Biochemist: How does a binder grip an exposed beta sheet where greasy side chains lie among polar and charged ones? That is the problem posed by this DUF4625 domain-containing protein from Ignavibacteriota.

The target sequence is: MKRFVLILIILFAVSCSSDENRKIEINKIDAFAFQLDEGWELNGSAIIKNFTVVENENNFSSKLSYYINLTQPDSSIVEEADYGLIDISEAEELSEYQLNFQIELDSGFSSGNYNFLLIVLDDVNGTSDSISTSFELSVD

The starting 80-residue minibinder is: KRKFKLVDYIFSIINYYDEEENEEFKEEAKKLLKERAKEEDLDESAEEILDELEELIEELPEEDKKILREKIGEVKERVR

Structure prediction before any mutation:
């Protein structure tokens, strides 16, 4: 009986020390393309949550990075079709961030179905997330 | 070619209102952008396109329309 109480106390101590799981999360993803006179304009948007926020002197800052891979209809991959750093600095803490993308694809990109893969990294705590969606390049 | 700022604004409207039962609205908004981009510069027609988007919401439940009208109104001020 006393040994079970000791085990229970240890289990509670472990539970109380459970880390604050801030794992960056991609909540939504969307992508679609316009045909242009020559080539295409690929547009995308994602909602990012659970990124680390650092408070300093009434300022809330975050650092994220991202990259995008495209899988073409022939299954080949365009690696890092877009990439960037996102420095957030606000007077108020943000609970979410809208990340928008615009990628120009030249006329050498074939019509067909593509896969859009977004990878986002929280540069403060080193966590990451990825999500994919499909889009079509179609001619009229 | 210039990046169309309107597309980013339309994403903010869609993302603000992403309820499970409203995937049709999202797809119709994207369709509207694709169709208008064939004919014109989206940023030059931004207010007219937003007026058409407001027409798309008329079939939604009243609580959803209220949310979307408010957000669309904010975007219309930014494009003026």
């Amino acid at each position: 009986m006393k040994r079970f109480v000791l085990i229970l106390i240890i289990l509670f101590a472990v539970s109380c020390s459970s880390d604050e799981n801030r794992k960056i999360e991609i909540n939504k993803i969307d992508a679609f393309a316009f045909q242009l006179d020559e080539g295409w304009e690929l547009n995308g948007s994602a909602i990012i949550k659970n990124f680390t926020v650092v408070e300093n002197e009434n300022n809330f800052s975050s650092k994220l990075s991202y990259y995008i891979n495209l899988t073409q209809p022939d299954s080949s991959i365009v690696e890092e079709a877009d990439y960037g750093l996102i420095d957030i600095s606000e007077a108020e803490e943000l609970s979410e961030y809208q990340l928008n993308f615009q990628i120009e694809l030249d006329s050498g990109f074939s019509s067909g179905n593509y896969n859009f893969l977004l990878i986002v990294l929280d540069d403060v705590n080193g966590t990451s997330d990825s999500i994919s969606t499909s889009f079509e390049l179609s001619v009229d | 070619k210039r990046k169309f700022k309107l597309v980013d604004y339309i994403f903010s409207i869609i993302n603000y209102y992403d309820e499970e039962e409203n995937e049709e609205f999202k797809e119709e908004a994207k369709k509207l952008l694709k169709e208008r981009a064939k004919e014109e510069d989206l940023d030059e027609s931004a207010e007219e396109i937003l007026d058409e988007l407001e027409e798309l919401i008329e079939e939604l439940p009243e609580e959803d329309k209220k949310i979307l009208r408010e957000k669309i109104g904010e975007v219309k001020e930014r494009v003026r």

Structural biologist: Every structure and binding outcome here is a model's prediction, not a measurement. Initially, the binder's first two helices cover the target's F32 and F34.

Biochemist: What happens with D8N, F11S, L33V and K38H in the binder?

Structural biologist: Predicted binding is far weaker, with no reliable placement. Binder F11 and L33 originally cover target F32, so shrinking them may hurt, but the mutations cannot be judged separately.

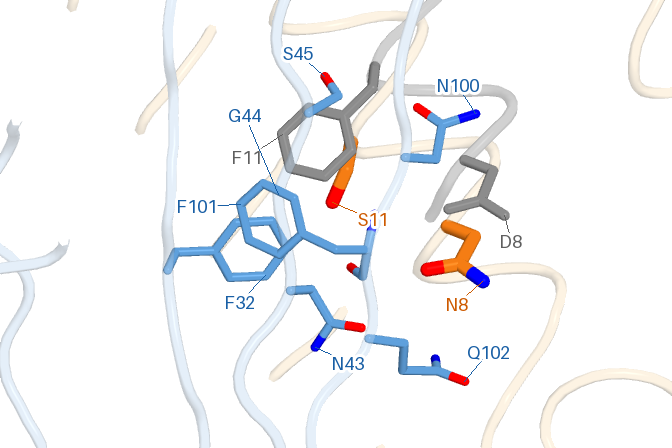
F11S and D8N near target F32, N43 and N100, with old side chains gray, new ones orange and target residues blue. Each close-up shows one of several predicted models, with close polar atoms joined by dashes; the text follows the consensus of the predictions, so the two can differ.

Biochemist: And F11L with K30Y?

Structural biologist: That comes out behind the start in the prediction. In helix 1, leucine keeps target F32 and S45 but loses D30, N43 and G44. In helix 2, tyrosine replaces lysine's salt bridge to target D30 with a hydrogen bond. Either could matter.

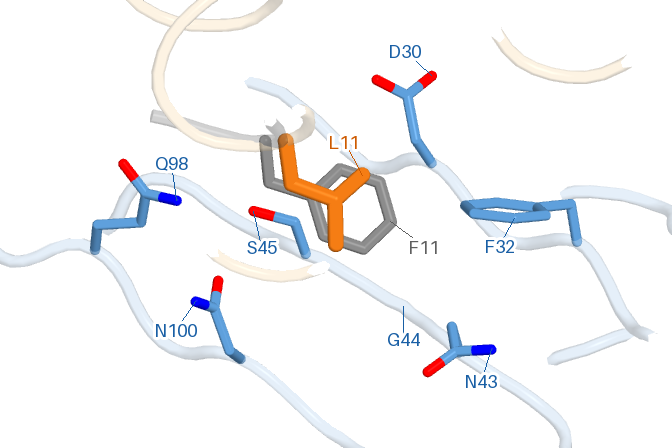
F11L beside target D30, F32, N43 and S45.

Biochemist: What about R2E and S12T?

Structural biologist: Predicted binding is essentially unchanged. Binder position 2 gives up faint contacts, and T12 hydrogen-bonds to target Q98 without evident benefit. The start remains the best design so far.

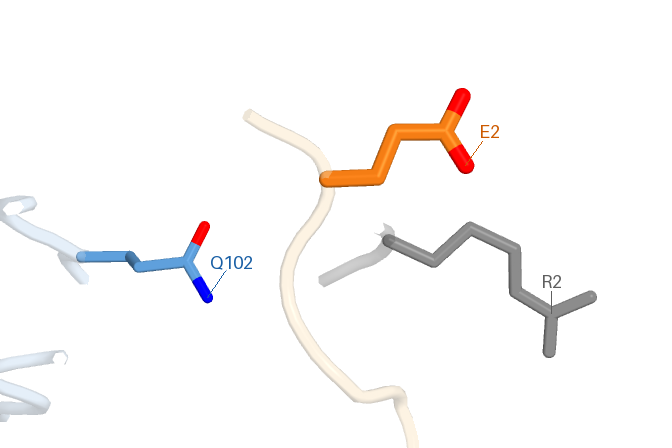
R2E near target Q102, with the old binder laid onto the new pose.

Biochemist: What does F11E do alone?

Structural biologist: It is predicted to diminish binding sharply, leaving the pose uncertain. The binder's ring lies across target F32 and G44, whose lack of a side chain leaves room. Glutamate probably loses that fit while bringing negative charge near target D30.

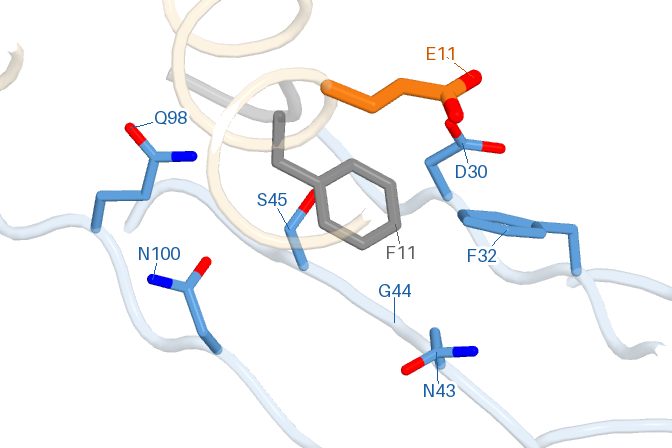
F11E beside target D30, F32, G44 and S45.

Biochemist: How about K1N, K3N, S12N and K30R?

Structural biologist: The design falls far behind the start in the prediction, without a trustworthy pose. The binder's N-terminal loop loses lysines near target Q102 and E104, and its partner for target D30 changes shape. No single cause stands out.

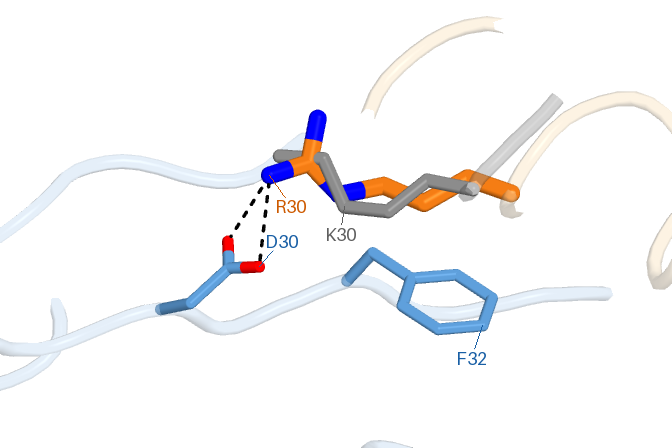
K30R beside target D30 and F32.

Biochemist: And L42Q, in helix 3?

Structural biologist: Predicted binding is weaker. Leucine rests against target F34, whereas glutamine finds no steady partner. Binder V7 also loses target F32 and F34, suggesting that a polar side chain here unsettles neighboring packing.

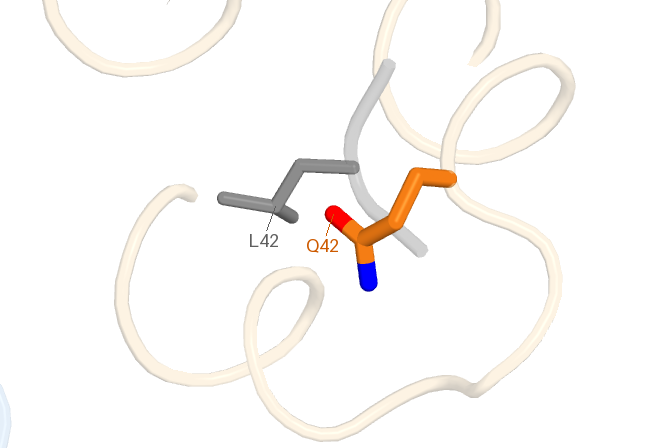
L42Q, with the old binder laid onto the new pose and no target residue close enough to draw.

Biochemist: Suppose we take F4L, N15S, D18E and A37D?

Structural biologist: Together they are predicted to diminish binding greatly, and placement becomes unreliable. Originally, binder F4 and A37 touch target F34, N15 hydrogen-bonds to target S45 and Q98, and D18 pairs with target K28. Aspartate beside an aromatic ring is only one suspect.

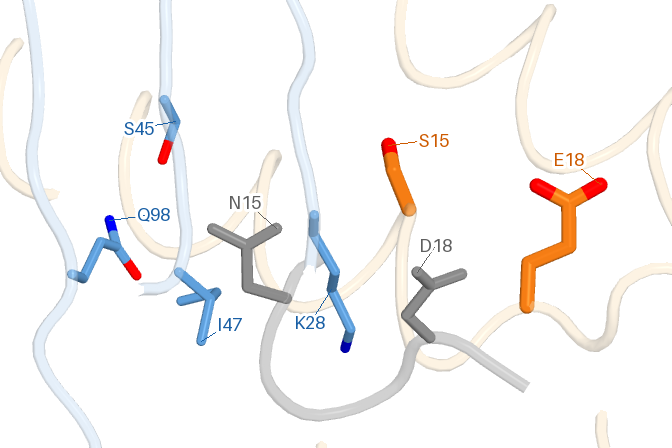
N15S and D18E near target K28, S45 and Q98, with the variant laid onto the earlier pose.

Biochemist: What of D8T, K26L, D64E and I67T?

Structural biologist: They come out behind the start in the prediction, with the pose in doubt. Binder D8 originally meets target N100 and K26 grazes target D30, while the helix 4 positions have no steady target contacts. That leaves the loss unexplained.

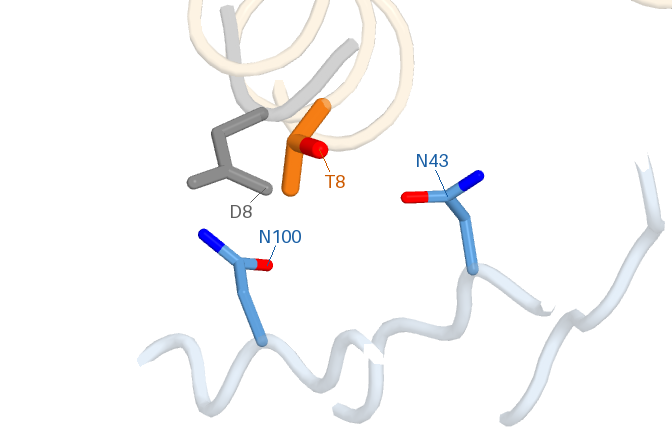
D8T near target N43 and N100, with the variant laid onto the earlier pose.

Biochemist: How do K1R and N15F fare?

Structural biologist: Predicted binding is stronger, making this the best design so far. In helix 1, F15 gives up asparagine's hydrogen bonds to target S45 and Q98, keeps the backbone bond to K28, and spreads over target K28, I29, D30, S45, A46 and I47. That broader cover plausibly helps, though R1, brushing target L36, E41 and E104, may contribute.

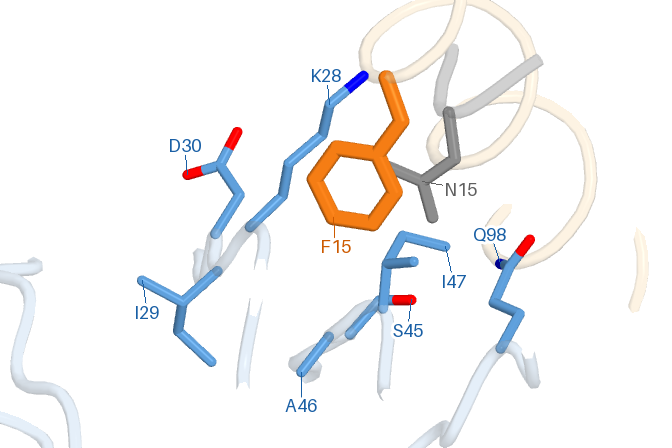
N15F among target K28, I29, D30, S45, A46 and I47.

Biochemist: And adding S12E?

Structural biologist: It is predicted to boost binding and is carried forward. In the preceding design, serine hydrogen-bonds to target Q98, which glutamate only skims, so these contacts don't explain the gain.

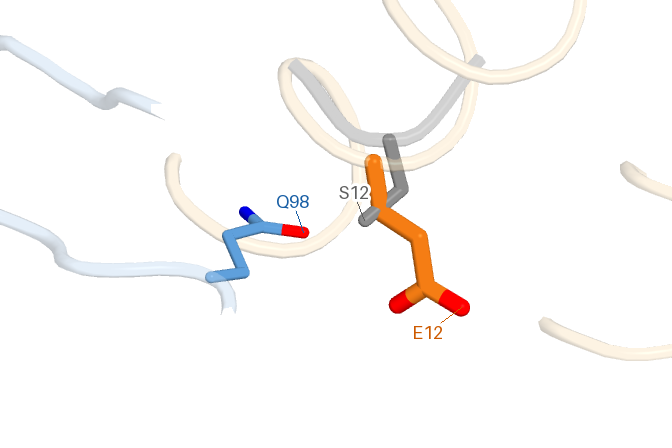
S12E beside target Q98.

Biochemist: What about R1Y, F15W, K30L and A37S?

Structural biologist: The prediction puts them behind the best design so far. Binder positions 1 and 30 lose salt bridges to target E104 and D30, although binder K26 picks up D30. Tryptophan covers much of the same patch as phenylalanine and S37 still meets target F34, so the lost charges may matter more.

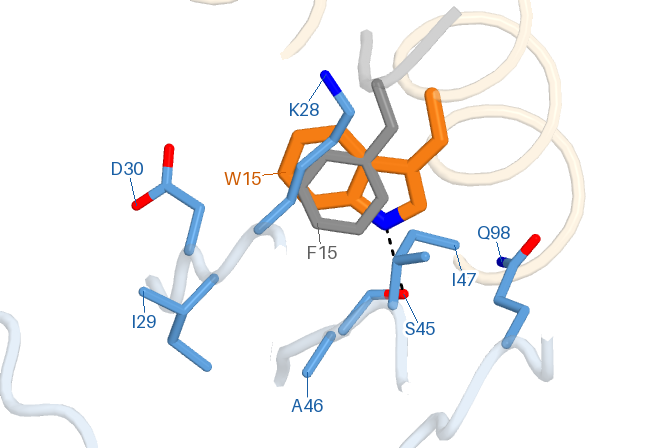
F15W among target K28, D30, S45, I47 and Q98.

Biochemist: And V7S, F11A, D18H and L42A?

Structural biologist: Predicted binding is much weaker, and the pose shifts. Binder positions 7, 11 and 42 all lose their hold on the target's phenylalanines. New contacts, including a hydrogen bond from S7 to target E41 and H18 against target I47, apparently cannot compensate.

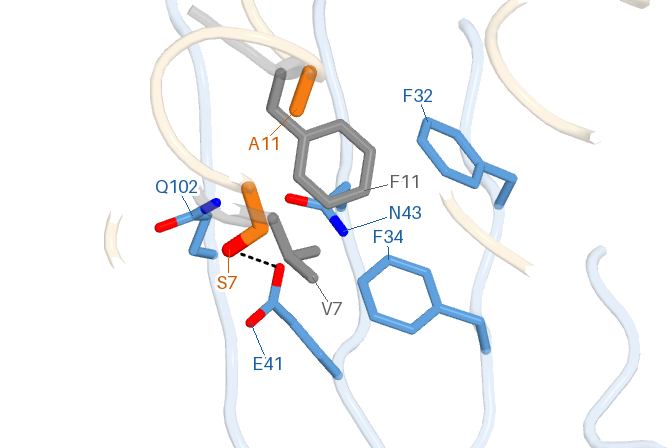
F11A and V7S near target F32, F34, E41 and N43, with the old binder laid onto the new pose.

Biochemist: What happens with K3H, L6I, V7I and I14M?

Structural biologist: This design comes out ahead in the prediction, and all four are kept. Binder I7 retains target F34 and N43 but loses F32, while the other three make little or no target contact. Binder R1 moves its salt bridge from target E104 to E41, and K38 leaves target D140 for L36 and D37. These rearrangements may help, but no mutation earns individual credit.

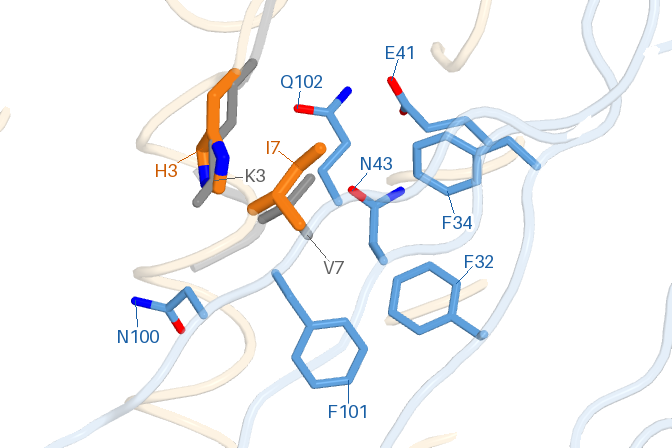
V7I and K3H near target F34, N43, N100 and Q102.

Biochemist: How about R1K, I7V, F15N and E74N?

Structural biologist: Predicted binding is far weaker than for the best design so far. Binder K1 lacks the salt bridge to target E41, and N15 regains its hydrogen bonds but loses the ring's broad cover. V7 keeps isoleucine's partners, and position 74 stays off the interface.

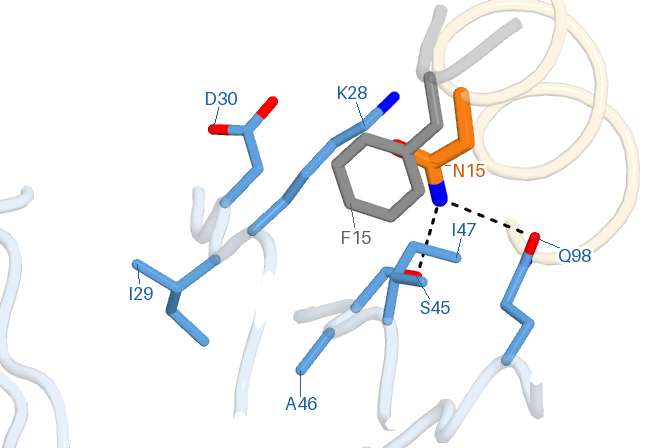
F15N near target K28, S45, I47 and Q98.

Biochemist: And R1K and F15N with N22T and K30R?

Structural biologist: They land far behind in the prediction too. Binder R30 preserves the salt bridge to target D30, and T22 has no steady target contact. The same losses recur at positions 1 and 15, implicating that pair without separating them.

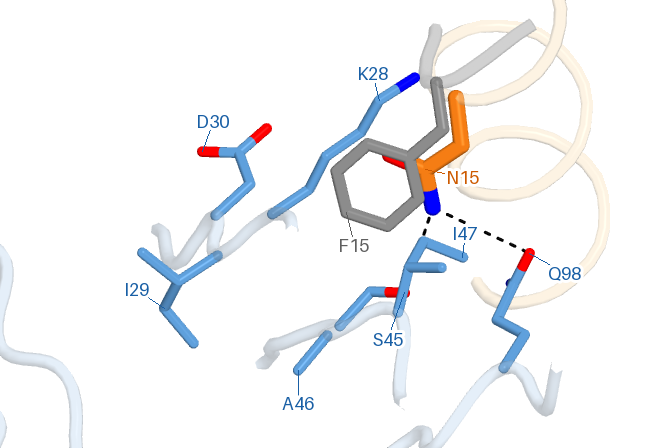
F15N beside target D30, S45, A46 and I47.

Biochemist: What does F15Q do alone?

Structural biologist: It is predicted to diminish binding. Glutamine hydrogen-bonds to target S45 and still touches I47, but loses I29, D30 and A46. This isolates position 15 and suggests that a broad ring serves better than an amide's hydrogen bonds.

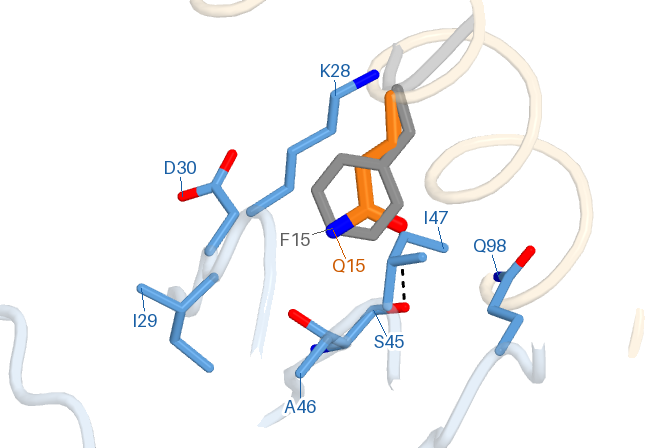
F15Q among target K28, I29, D30, S45, A46 and I47.

Biochemist: Which design is best overall?

Structural biologist: The one carrying K1R, K3H, L6I, V7I, S12E, I14M and N15F. Its predicted binding is far stronger than the start's, with a confidently modelled interface.

Its sequence is: RRHFKIIDYIFEIMFYYDEEENEEFKEEAKKLLKERAKEEDLDESAEEILDELEELIEELPEEDKKILREKIGEVKERVR

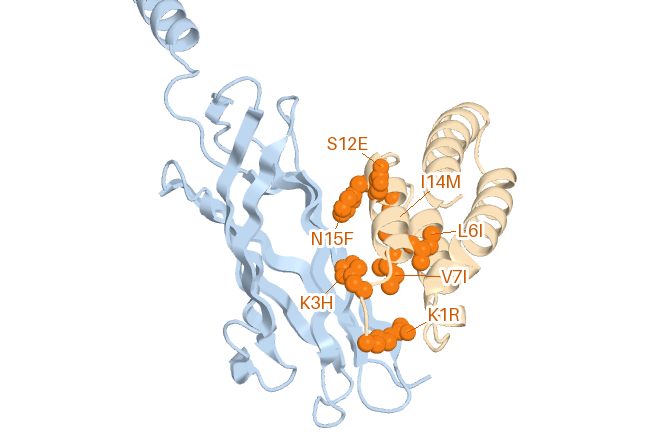
The final complex, with the target pale blue, the binder pale orange and side chains that differ from the start as orange spheres.

Biochemist: So what does this target want?

Structural biologist: The predictions favor phenylalanines at binder positions 11 and 15, the first over target F32 and G44, the second between target K28 and I47. They also favor nonpolar side chains around target F34, supplied by binder I7, L33 and A37, with leucine retained at 42.

Complementary charges surround this core: binder R1 with target E41, D18 with target K28, K30 with target D30, and K38 with target D37, though none is tested alone. Glutamate is preferred to serine at binder position 12, for unclear reasons. The predictions argue against charge at 11, glutamine at 42, and trading the ring at 15 for a polar side chain. Shrinking the nonpolar side chains also looks risky, although that evidence comes from combined mutations.